Mutating a nanobody against a bacterial EthD family reductase

Target, an EthD family reductase: MIRVSVLYPASEGKKFDVDYYKNKHMKLATERLKPFGLIRTEVDKGVAGGTPGAAAPYVAACHFYFNAIADFQKGMGTHGKELIADIPNYTNIQPQIQISEIIG

Starting nanobody, numbered sequentially along its chain: QVQLVESGGGLVQPGRSLRLSCAASGYINSLAIMAWYRQAPGKQRELVASIMSGLPLEYADSVKGRFTISRDNGKNTVYLQMNSLKPEDTAVYYCNVLDDDYWGQGTQVTVSS

The two are predicted to dock like this:
């Protein structure tokens, strides 16, 4: 099982519309990727950093779960342009992506 | 604003290899999908391969197993390694960012005996 994580770093002067992200973008992404074997999604809002008083290093994140990386590749090959084009509707933050194998 | 520069095309014999490069001169979103397209004379432009960050997404059936798309870590350069070239691979090859605003000028690949 693999997890695809999209992380939005906190940055001064950047915006992130959490309501659009949760209710529009992630619903769109779920609908488009489900036929390609999307198992589930998680949508996160940053709360805090790991040291006392620290702000969250990421204002928001999402996670997509697939059995195999090939499933994600096919979904993004088919719908990736549309999904990426929607990003400016909720943020001007440059996201980071990590693809992980779940080993525990 | 991003400028795309393709390079690495040329005239080669069948069975040989070429590596195409696409260098971007500006910032490209880490989720942006970059792609190689080709257009043979009298044909429509077709997708050859696409990549998101360092993850290949798609290959045309006609190039699977022969072509490899990749991206240099820390650089805005995408490569197309073309092995076992055939005359039907003859085309102008274009690099693009899949938000349609970022086109290269193309590089000619000619595969001929």
């Amino acid at each position: 099982m693999i997890r695809v994580s999209v992380l939005y770093p906190a940055s001064e002067g950047k915006k992130f519309d959490v309501d659009y992200y949760k209710n529009k973008h992630m619903k769109l992404a779920t609908e488009r990727l489900k036929p390609f074997g999307l198992i589930r999604t998680e949508v996160d809002k940053g709360v805090a950093g790991g040291t006392p008083g620290a702000a969250a290093p990421y204002v928001a994140a999402c996670h997509f779960y697939f059995n195999a990386i090939a499933d994600f590749q096919k979904g993004m090959g088919t719908h990736g342009k549309e999904l990426i084009a929607d990003i400016p509707n909720y943020t001007n933050i440059q996201p980071q992506i990590q693809i992980s194998e779940i080993i525990g | 604003q991003v400028q795309l520069v393709e390079s690495g095309g040329g005239l080669v014999q069948p069975g040989r290899s070429l590596r195409l490069s696409c260098a971007a001169s500006g910032y490209i979103n880490s989720l942006a999908i970059m792609a190689w397209y080709r257009q043979a004379p009298g044909k429509q432009r077709e997708l050859v391969a696409s990549i998101m960050s360092g993850l290949p997404l798609e290959y045309a059936d006609s190039v699977k197993g022969r072509f490899t798309i990749s991206r240099d870590n820390g650089k805005n350069t995408v490569y197309l390694q073309m092995n076992s070239l055939k005359p039907e691979d003859t085309a102008v090859y274009y690099c693009n960012v899949l938000d349609d605003d970022y086109w290269g000028q193309g590089t000619q690949v000619t595969v001929s005996s």

The complexes described here are computer models, and every binding outcome is a prediction drawn from them, not a measurement.

1. Q: P56I replaces the binder's CDR2 Pro56, whose backbone hydrogen-bonds to target Gln73. Claim: this mutant is a better predicted binder than its parent, the starting design. Agree or disagree? A: Disagree; predicted binding is about equal, and the parent stays. Ile56 makes the same hydrogen bond, probably because a backbone contact depends little on the side chain.

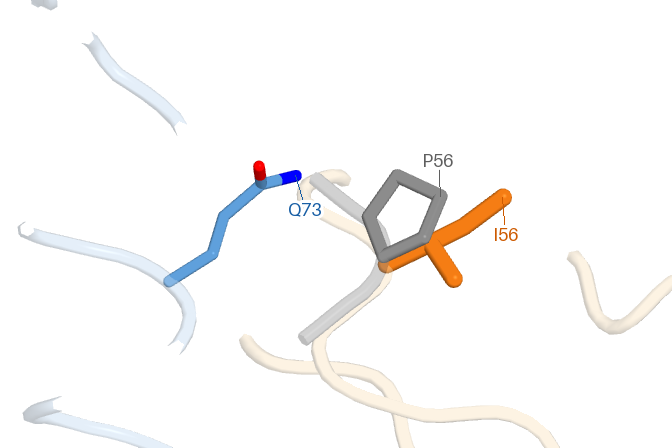
P56I beside target Gln73, with the old side chain gray, the new one orange and the target blue. Here and below, any dashes link polar atoms that lie close in one sampled model; the text counts only contacts that most of the models share.

2. Q: Y27L, S30D and L31S alter CDR1. Tyr27 rests against target Gln94, Ser30 hydrogen-bonds to the backbone of target Pro95, and Leu31 contacts target Ile84, Pro95 and Ile97. Do these mutations damage predicted binding? A: They do; predicted binding suffers badly, and the parent stays. The mutant has no reliable pose. Putting polar serine against a hydrophobic patch is a plausible cause, but the three effects cannot be separated.

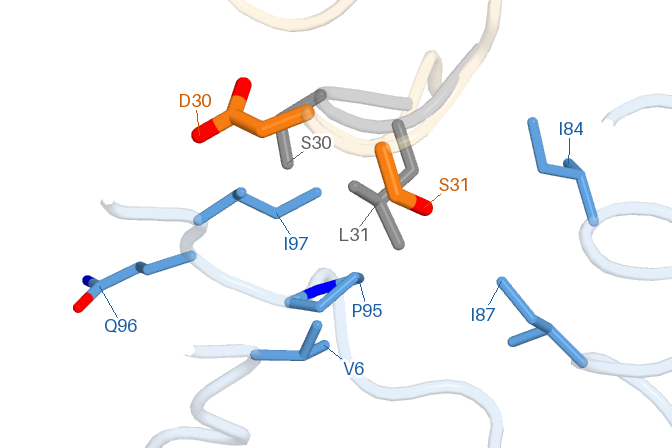
L31S and S30D near target Ile84, Pro95 and Ile97.

3. Q: S30G, M52I and L98N span all three CDRs. Ser30 bonds to the backbone of target Pro95, Met52 lies against target Phe72 and Met76, and Leu98 grazes target Lys81. Any predicted benefit? A: No benefit and no harm are predicted, so the parent stays. All three new residues make only faint contact, and binder Leu57 leaves target Gly77. Binder Asp99 gains a salt bridge to target Lys81, which may offset the losses.

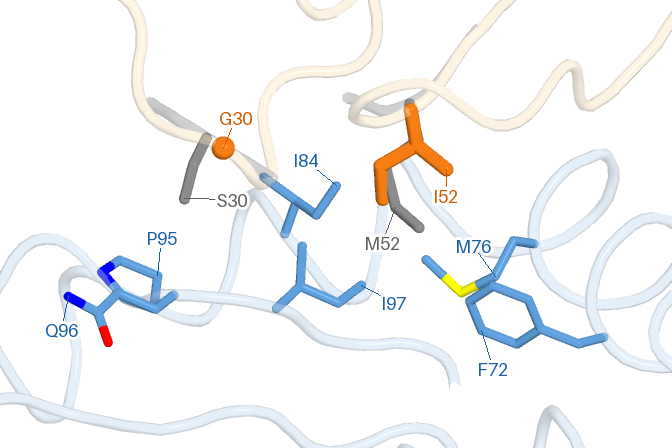
M52I and S30G near target Phe72, Met76 and Pro95.

4. Q: L55E replaces CDR2 Leu55, which nestles among target Ile69, Phe72, Gln73 and Ile99. Which label fits the prediction: beneficial, detrimental or neutral? A: Strongly detrimental in the model, and the mutation is dropped. No dependable complex emerges. This largely hydrophobic site probably cannot repay the cost of stripping water from a charged glutamate.

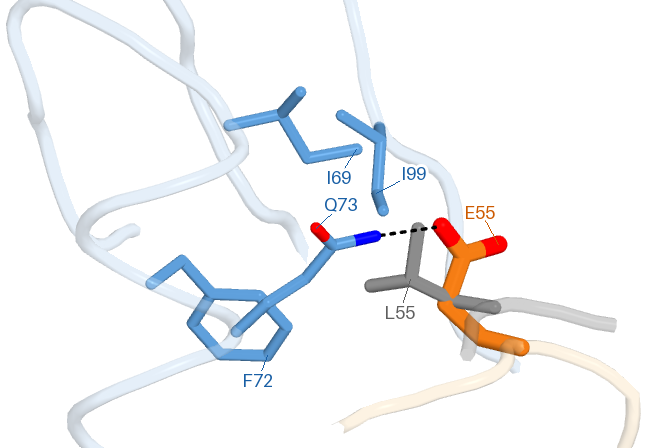
L55E among target Ile69, Phe72, Gln73 and Ile99.

5. Q: Y27F, S30N and L98V change Tyr27, lying against target Gln94, Ser30, bonded to target Pro95, and Leu98, just reaching target Lys81. Is this mutant a stronger predicted binder? A: No, it is predicted to bind about as well, and the parent stays. Phe27 keeps the tyrosine's contact, Asn30 hydrogen-bonds to target Gln94 and Pro95, and Val98 meets target Lys81, which also gains a salt bridge from binder Asp99. The richer contacts do not explain the unchanged outcome.

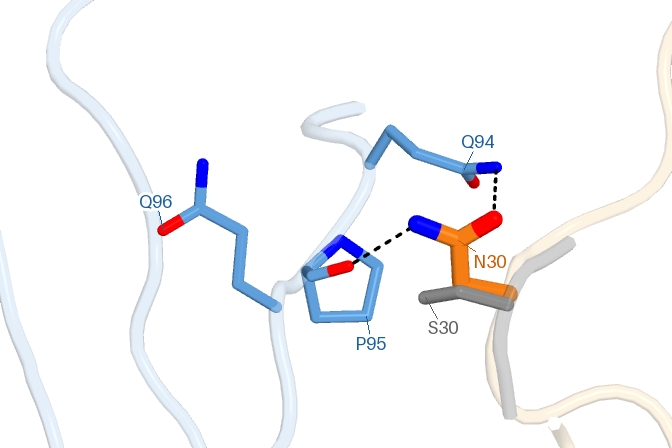
S30N beside target Gln94, Pro95 and Gln96.

6. Q: I33R changes CDR1 Ile33, which covers target Gly80 and Ile84. Alongside it, L55M changes the leucine against target Ile69, Phe72, Gln73 and Ile99, and E58Y a CDR2 glutamate brushing target Gly77. Claim: predicted binding improves. Agree or disagree? A: Disagree; predicted binding is far worse, and the parent stays. The binder cannot be placed with confidence. Arginine may be too long and charged for the helix surface under binder Ile33, though either other mutation could contribute.

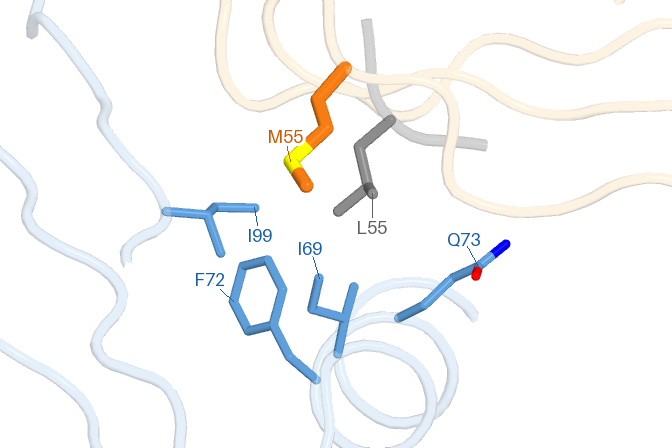
L55M among target Ile69, Phe72, Gln73 and Ile99.

7. Q: I33F, L57N and D100H replace Ile33, on target Gly80 and Ile84, CDR2 Leu57, on target Met76 and Gly77, and CDR3 Asp100, at the edge of target Lys81. Do they damage predicted binding? A: They do; the predicted loss is large, and none is kept. With no trustworthy pose, the cause is uncertain. Phenylalanine may crowd the target helix, while asparagine may give up useful hydrophobic contact.

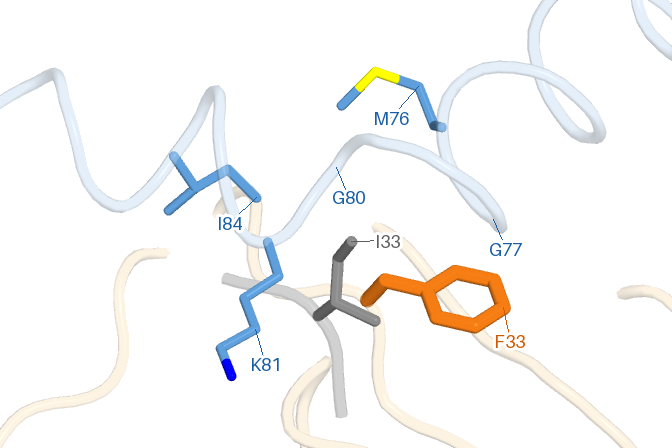
I33F near target Gly80, Lys81 and Ile84.

8. Q: S30N, A32I and E58L replace Ser30, bonded to target Pro95, and Ala32 and Glu58, which skim target Ile84 and Gly77 respectively. Any predicted benefit? A: None; the set is a predicted liability and is dropped. Leu58 settles against target Gly77, but Asn30 lacks the serine's hydrogen bond and Ile32 has no lasting target contact. S30N is tolerated in mutant 5, so its companions, or the combination, may be responsible.

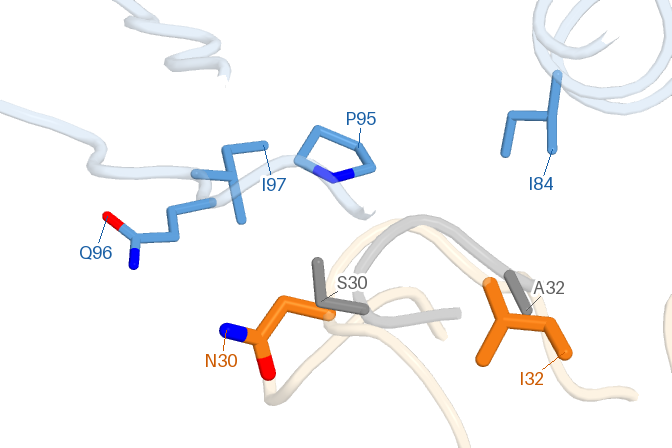
S30N and A32I near target Ile84 and Pro95.

9. Q: S30Q lengthens the CDR1 side chain that hydrogen-bonds to the backbone of target Pro95. Is the predicted effect beneficial, detrimental or neutral? A: Beneficial in the model, and this mutant becomes the parent. Gln30 lies along target Gln96 and hydrogen-bonds to the backbone of target Ile97, although binder Leu57 loses target Gly77. Glutamine's extra reach probably lets it engage this strand, which neither serine nor asparagine bonds to.

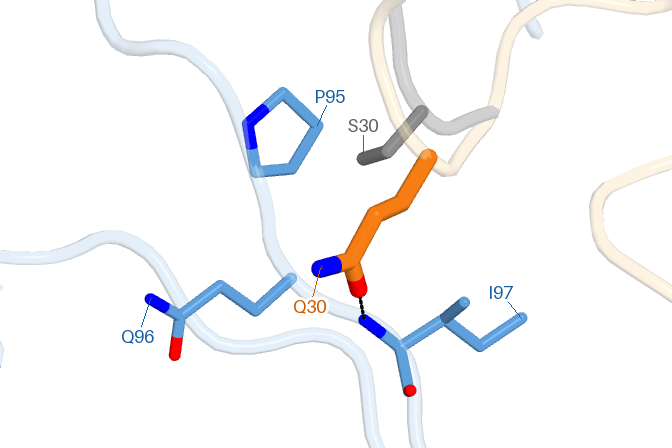
S30Q beside target Pro95, Gln96 and Ile97.

10. Q: Q30N, L31M and L57I alter Gln30, which engages target Gln96 and Ile97, Leu31, now on target Pro95 and Ile97, and Leu57, on target Met76. Is this mutant a stronger predicted binder? A: No, it is predicted to be far weaker, and the parent stays. No convincing pose is found. Each mutation keeps its chemical class, suggesting that length or shape matters at one or more of these positions.

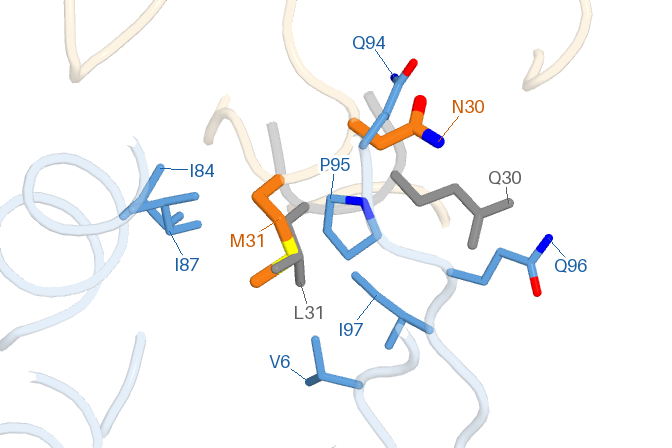
L31M and Q30N near target Pro95, Gln96 and Ile97.

11. Q: Y27N, N29H and M52L replace Tyr27, Asn29 and Met52, which in this parent touch target Gln94, Pro95 and Phe72 respectively. Claim: the mutant is a better predicted binder. Agree or disagree? A: Agree; it is predicted to bind better and becomes the parent, retaining S30Q. Asn27 only grazes target Gln94, His29 spans target Gln94 and Pro95, and Leu52 meets target Met76. Binder Leu31 also reaches target Val6. CDR1 may sit more snugly, but no single mutation can take the credit.

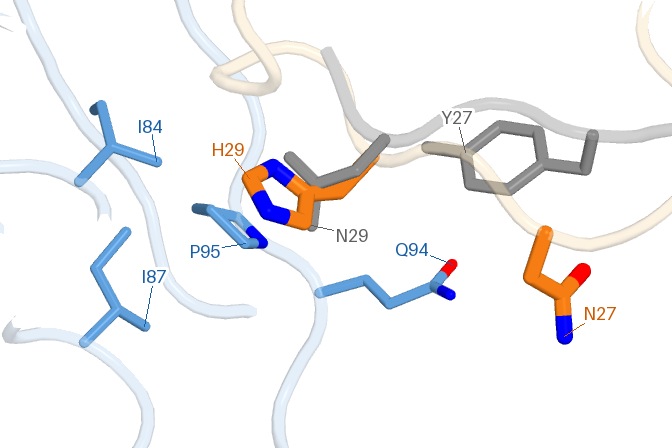
N29H and Y27N near target Gln94 and Pro95.

12. Q: G54N adds a side chain at CDR2 Gly54, which has no consistent target contact. Does it damage predicted binding? A: It doesn't; predicted binding is stable, and the parent stays. Asn54 also makes no lasting contact, which probably explains the tolerance. Neighboring binder Leu55 picks up target Ile99 without evident gain.

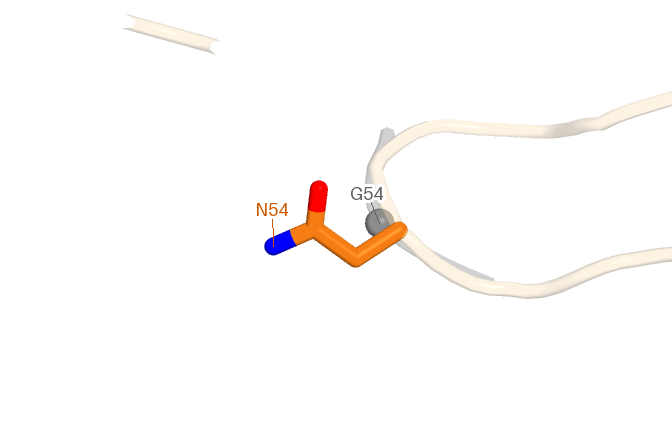
G54N, with no target residue close enough to be drawn.

13. Q: N27T, L55R and P56Y replace Asn27, grazing target Gln94, Leu55, against target Ile69, Phe72 and Gln73, and Pro56, backbone-bonded to that same Gln73. Any predicted benefit? A: None; they are a severe predicted liability and are dropped. The model gives no reliable placement. Arg55 is the likeliest cause, since L55E already suggests that this hydrophobic site tolerates charge poorly.

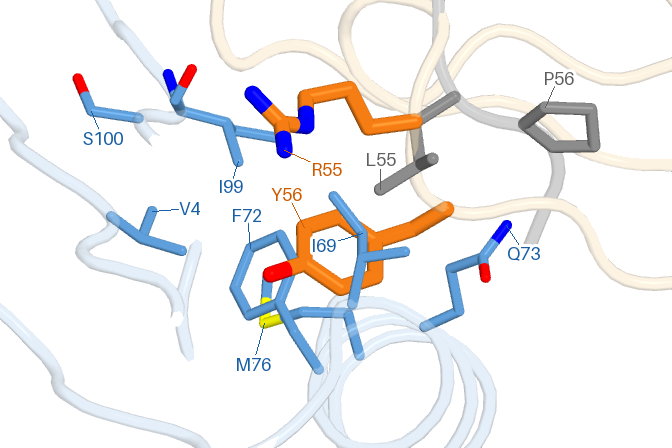
P56Y and L55R, laid onto the parent's pose, near target Ile69, Phe72 and Gln73.

14. Q: H29R replaces CDR1 His29, which lies across target Gln94 and Pro95. Which label fits the prediction: beneficial, detrimental or neutral? A: Neutral in the model, so His29 stays. Arg29 contacts target Pro88 instead. Binder Gln30 trades its strand contacts for a backbone hydrogen bond to target Gln94, and binder Leu31 loses target Val6. The loop seems to find an alternative arrangement of similar worth.

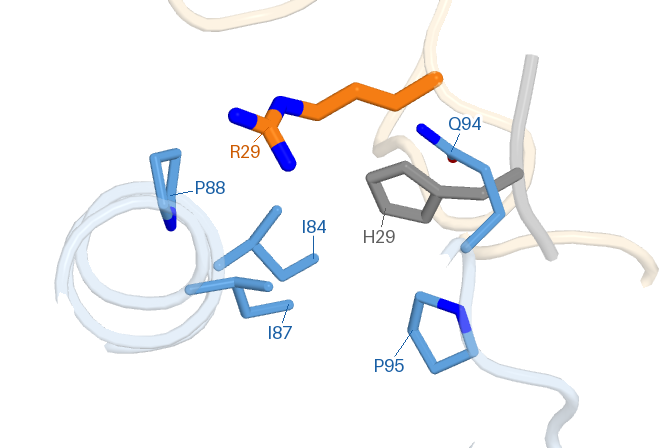
H29R near target Pro88, Gln94 and Pro95.

15. Q: L31S, L55R and D99Y replace Leu31, on target Val6, Ile84, Pro95 and Ile97, Leu55, on target Ile69, Phe72 and Gln73, and CDR3 Asp99, salt-bridged to target Lys81. Is this mutant a stronger predicted binder? A: No, predicted binding is much weaker, and the parent stays. Its pose is too uncertain to read. Removing two hydrophobic anchors and a charge pair probably leaves too little to hold it in place.

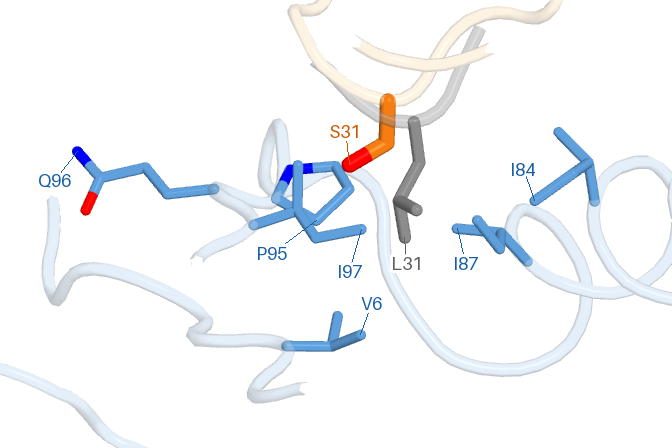
L31S, laid onto the parent's pose, near target Val6, Ile84 and Ile97.

16. Q: L55S, P56V and L57I rewrite a stretch of CDR2. Leu55 contacts target Ile69, Phe72 and Gln73, Pro56 bonds to target Gln73, and Leu57 lines target Gln73, Met76 and Gly77. Claim: the mutant outdoes its parent in predicted binding. Agree or disagree? A: Disagree; it is predicted to bind far worse and is dropped. No credible complex results. Since position 56 tolerates isoleucine, the small polar Ser55 or the differently branched Ile57 seems more likely to be responsible.

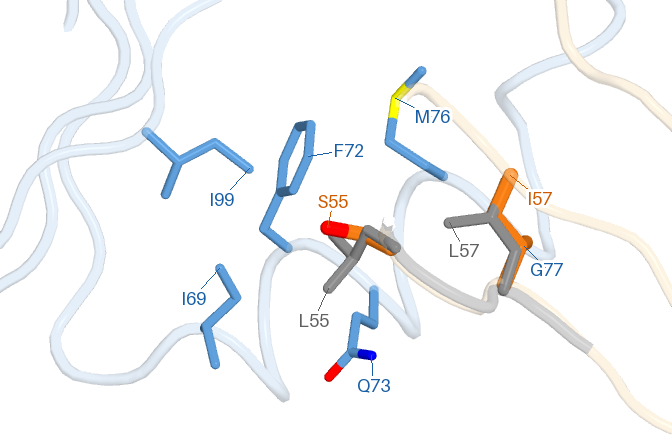
L57I and L55S, laid onto the parent's pose, near target Phe72, Gln73 and Met76.

17. Q: L31S alone replaces the leucine seated among target Val6, Ile84, Pro95 and Ile97. Does it damage predicted binding? A: It does; predicted binding suffers, and Leu31 stays. Ser31 reaches only target Pro95. Binder Leu52 loses target Met76 and binder Leu57 loses target Gln73, although binder Leu55 gains target Ile99. Serine is probably too small and polar to fill this hydrophobic patch.

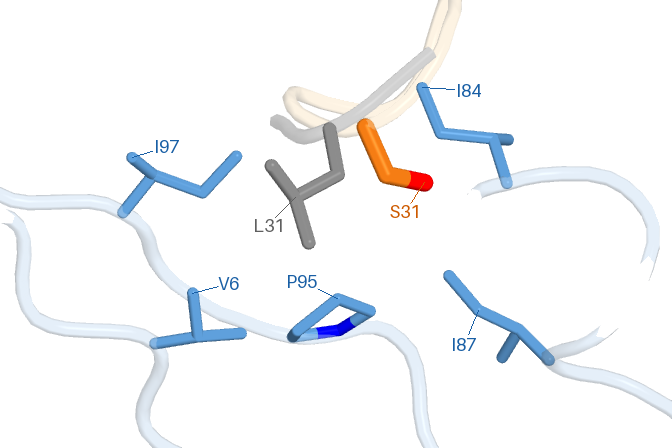
L31S among target Val6, Ile84, Pro95 and Ile97.

18. Q: L31V, L57P and D99S replace Leu31 in that same patch, Leu57 along target Gln73, Met76 and Gly77, and Asp99, paired with target Lys81. Any predicted benefit? A: None; predicted binding falls steeply, and the parent stays. The new contacts cannot be modeled reliably. Valine's shorter reach, proline's backbone constraint and the missing negative charge could each contribute.

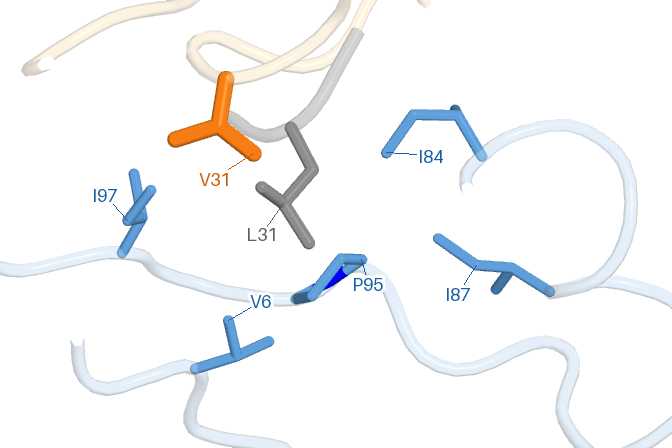
L31V, laid onto the parent's pose, near target Val6, Ile84 and Ile97.

19. Q: M34W, G54N and L98N replace CDR1 Met34 and CDR2 Gly54, neither in lasting contact with the target, and CDR3 Leu98, now resting on target Lys81. Is the predicted effect beneficial, detrimental or neutral? A: Beneficial in the model, and all three are kept. Trp34 and Asn54 make no consistent target contact, and Asn98 only brushes target Ile84. However, target Lys81 gains contact with binder Ile33 and a hydrogen bond from framework Tyr37. Binder Leu55 gains target Ile99, while binder Leu52 loses target Met76. The benefit may be an indirect repositioning. G54N alone is neutral, but the roles of the other two remain unresolved.

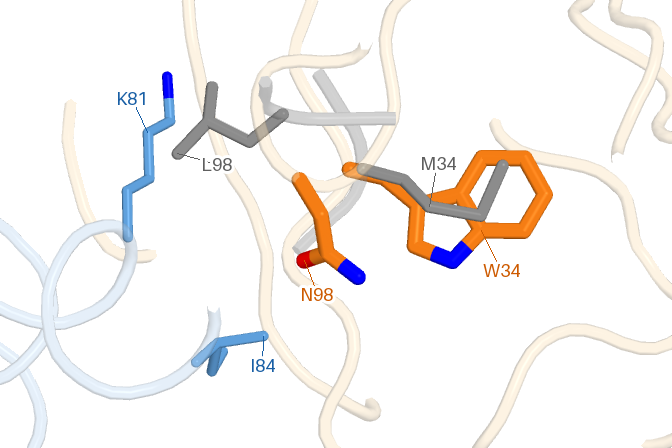
L98N and M34W near target Lys81 and Ile84.

Mutant 19 is the best design overall, carrying Y27N, N29H, S30Q, M34W, M52L, G54N and L98N. It is predicted to bind far better than the starting nanobody, with moderate confidence in its modeled interface.

Final nanobody: QVQLVESGGGLVQPGRSLRLSCAASGNIHQLAIWAWYRQAPGKQRELVASILSNLPLEYADSVKGRFTISRDNGKNTVYLQMNSLKPEDTAVYYCNVNDDDYWGQGTQVTVSS

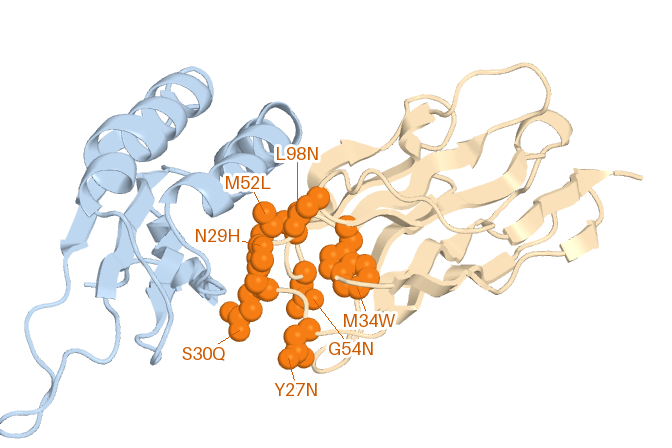
The final complex, with the target pale blue, the binder pale orange and side chains that differ from the start as orange spheres.

The predictions favor two leucine anchors on the binder: Leu31 against target Val6, Ile84, Pro95 and Ile97, and Leu55 against target Ile69, Phe72, Gln73 and Ile99. Single mutations support both. Aliphatic Ile33 and Leu57 cover the target's helical surface and also seem worth keeping, though they are only ever mutated in combinations.

Around this core, the models favor well-placed polar groups. Gln30, long enough to bond to the backbone of target Ile97, is the only gain traced to a single mutation. His29 covers target Gln94 and Pro95, the backbone at binder position 56 bonds to target Gln73, and Tyr37 and acidic Asp99 engage target Lys81. Binder positions 29, 54 and 56 each tolerate a quite different side chain.

The predictions argue against charge at binder position 55 and a small polar residue at 31. They also suggest caution with similar-looking replacements, since every mutant that gives up either leucine is predicted to bind worse.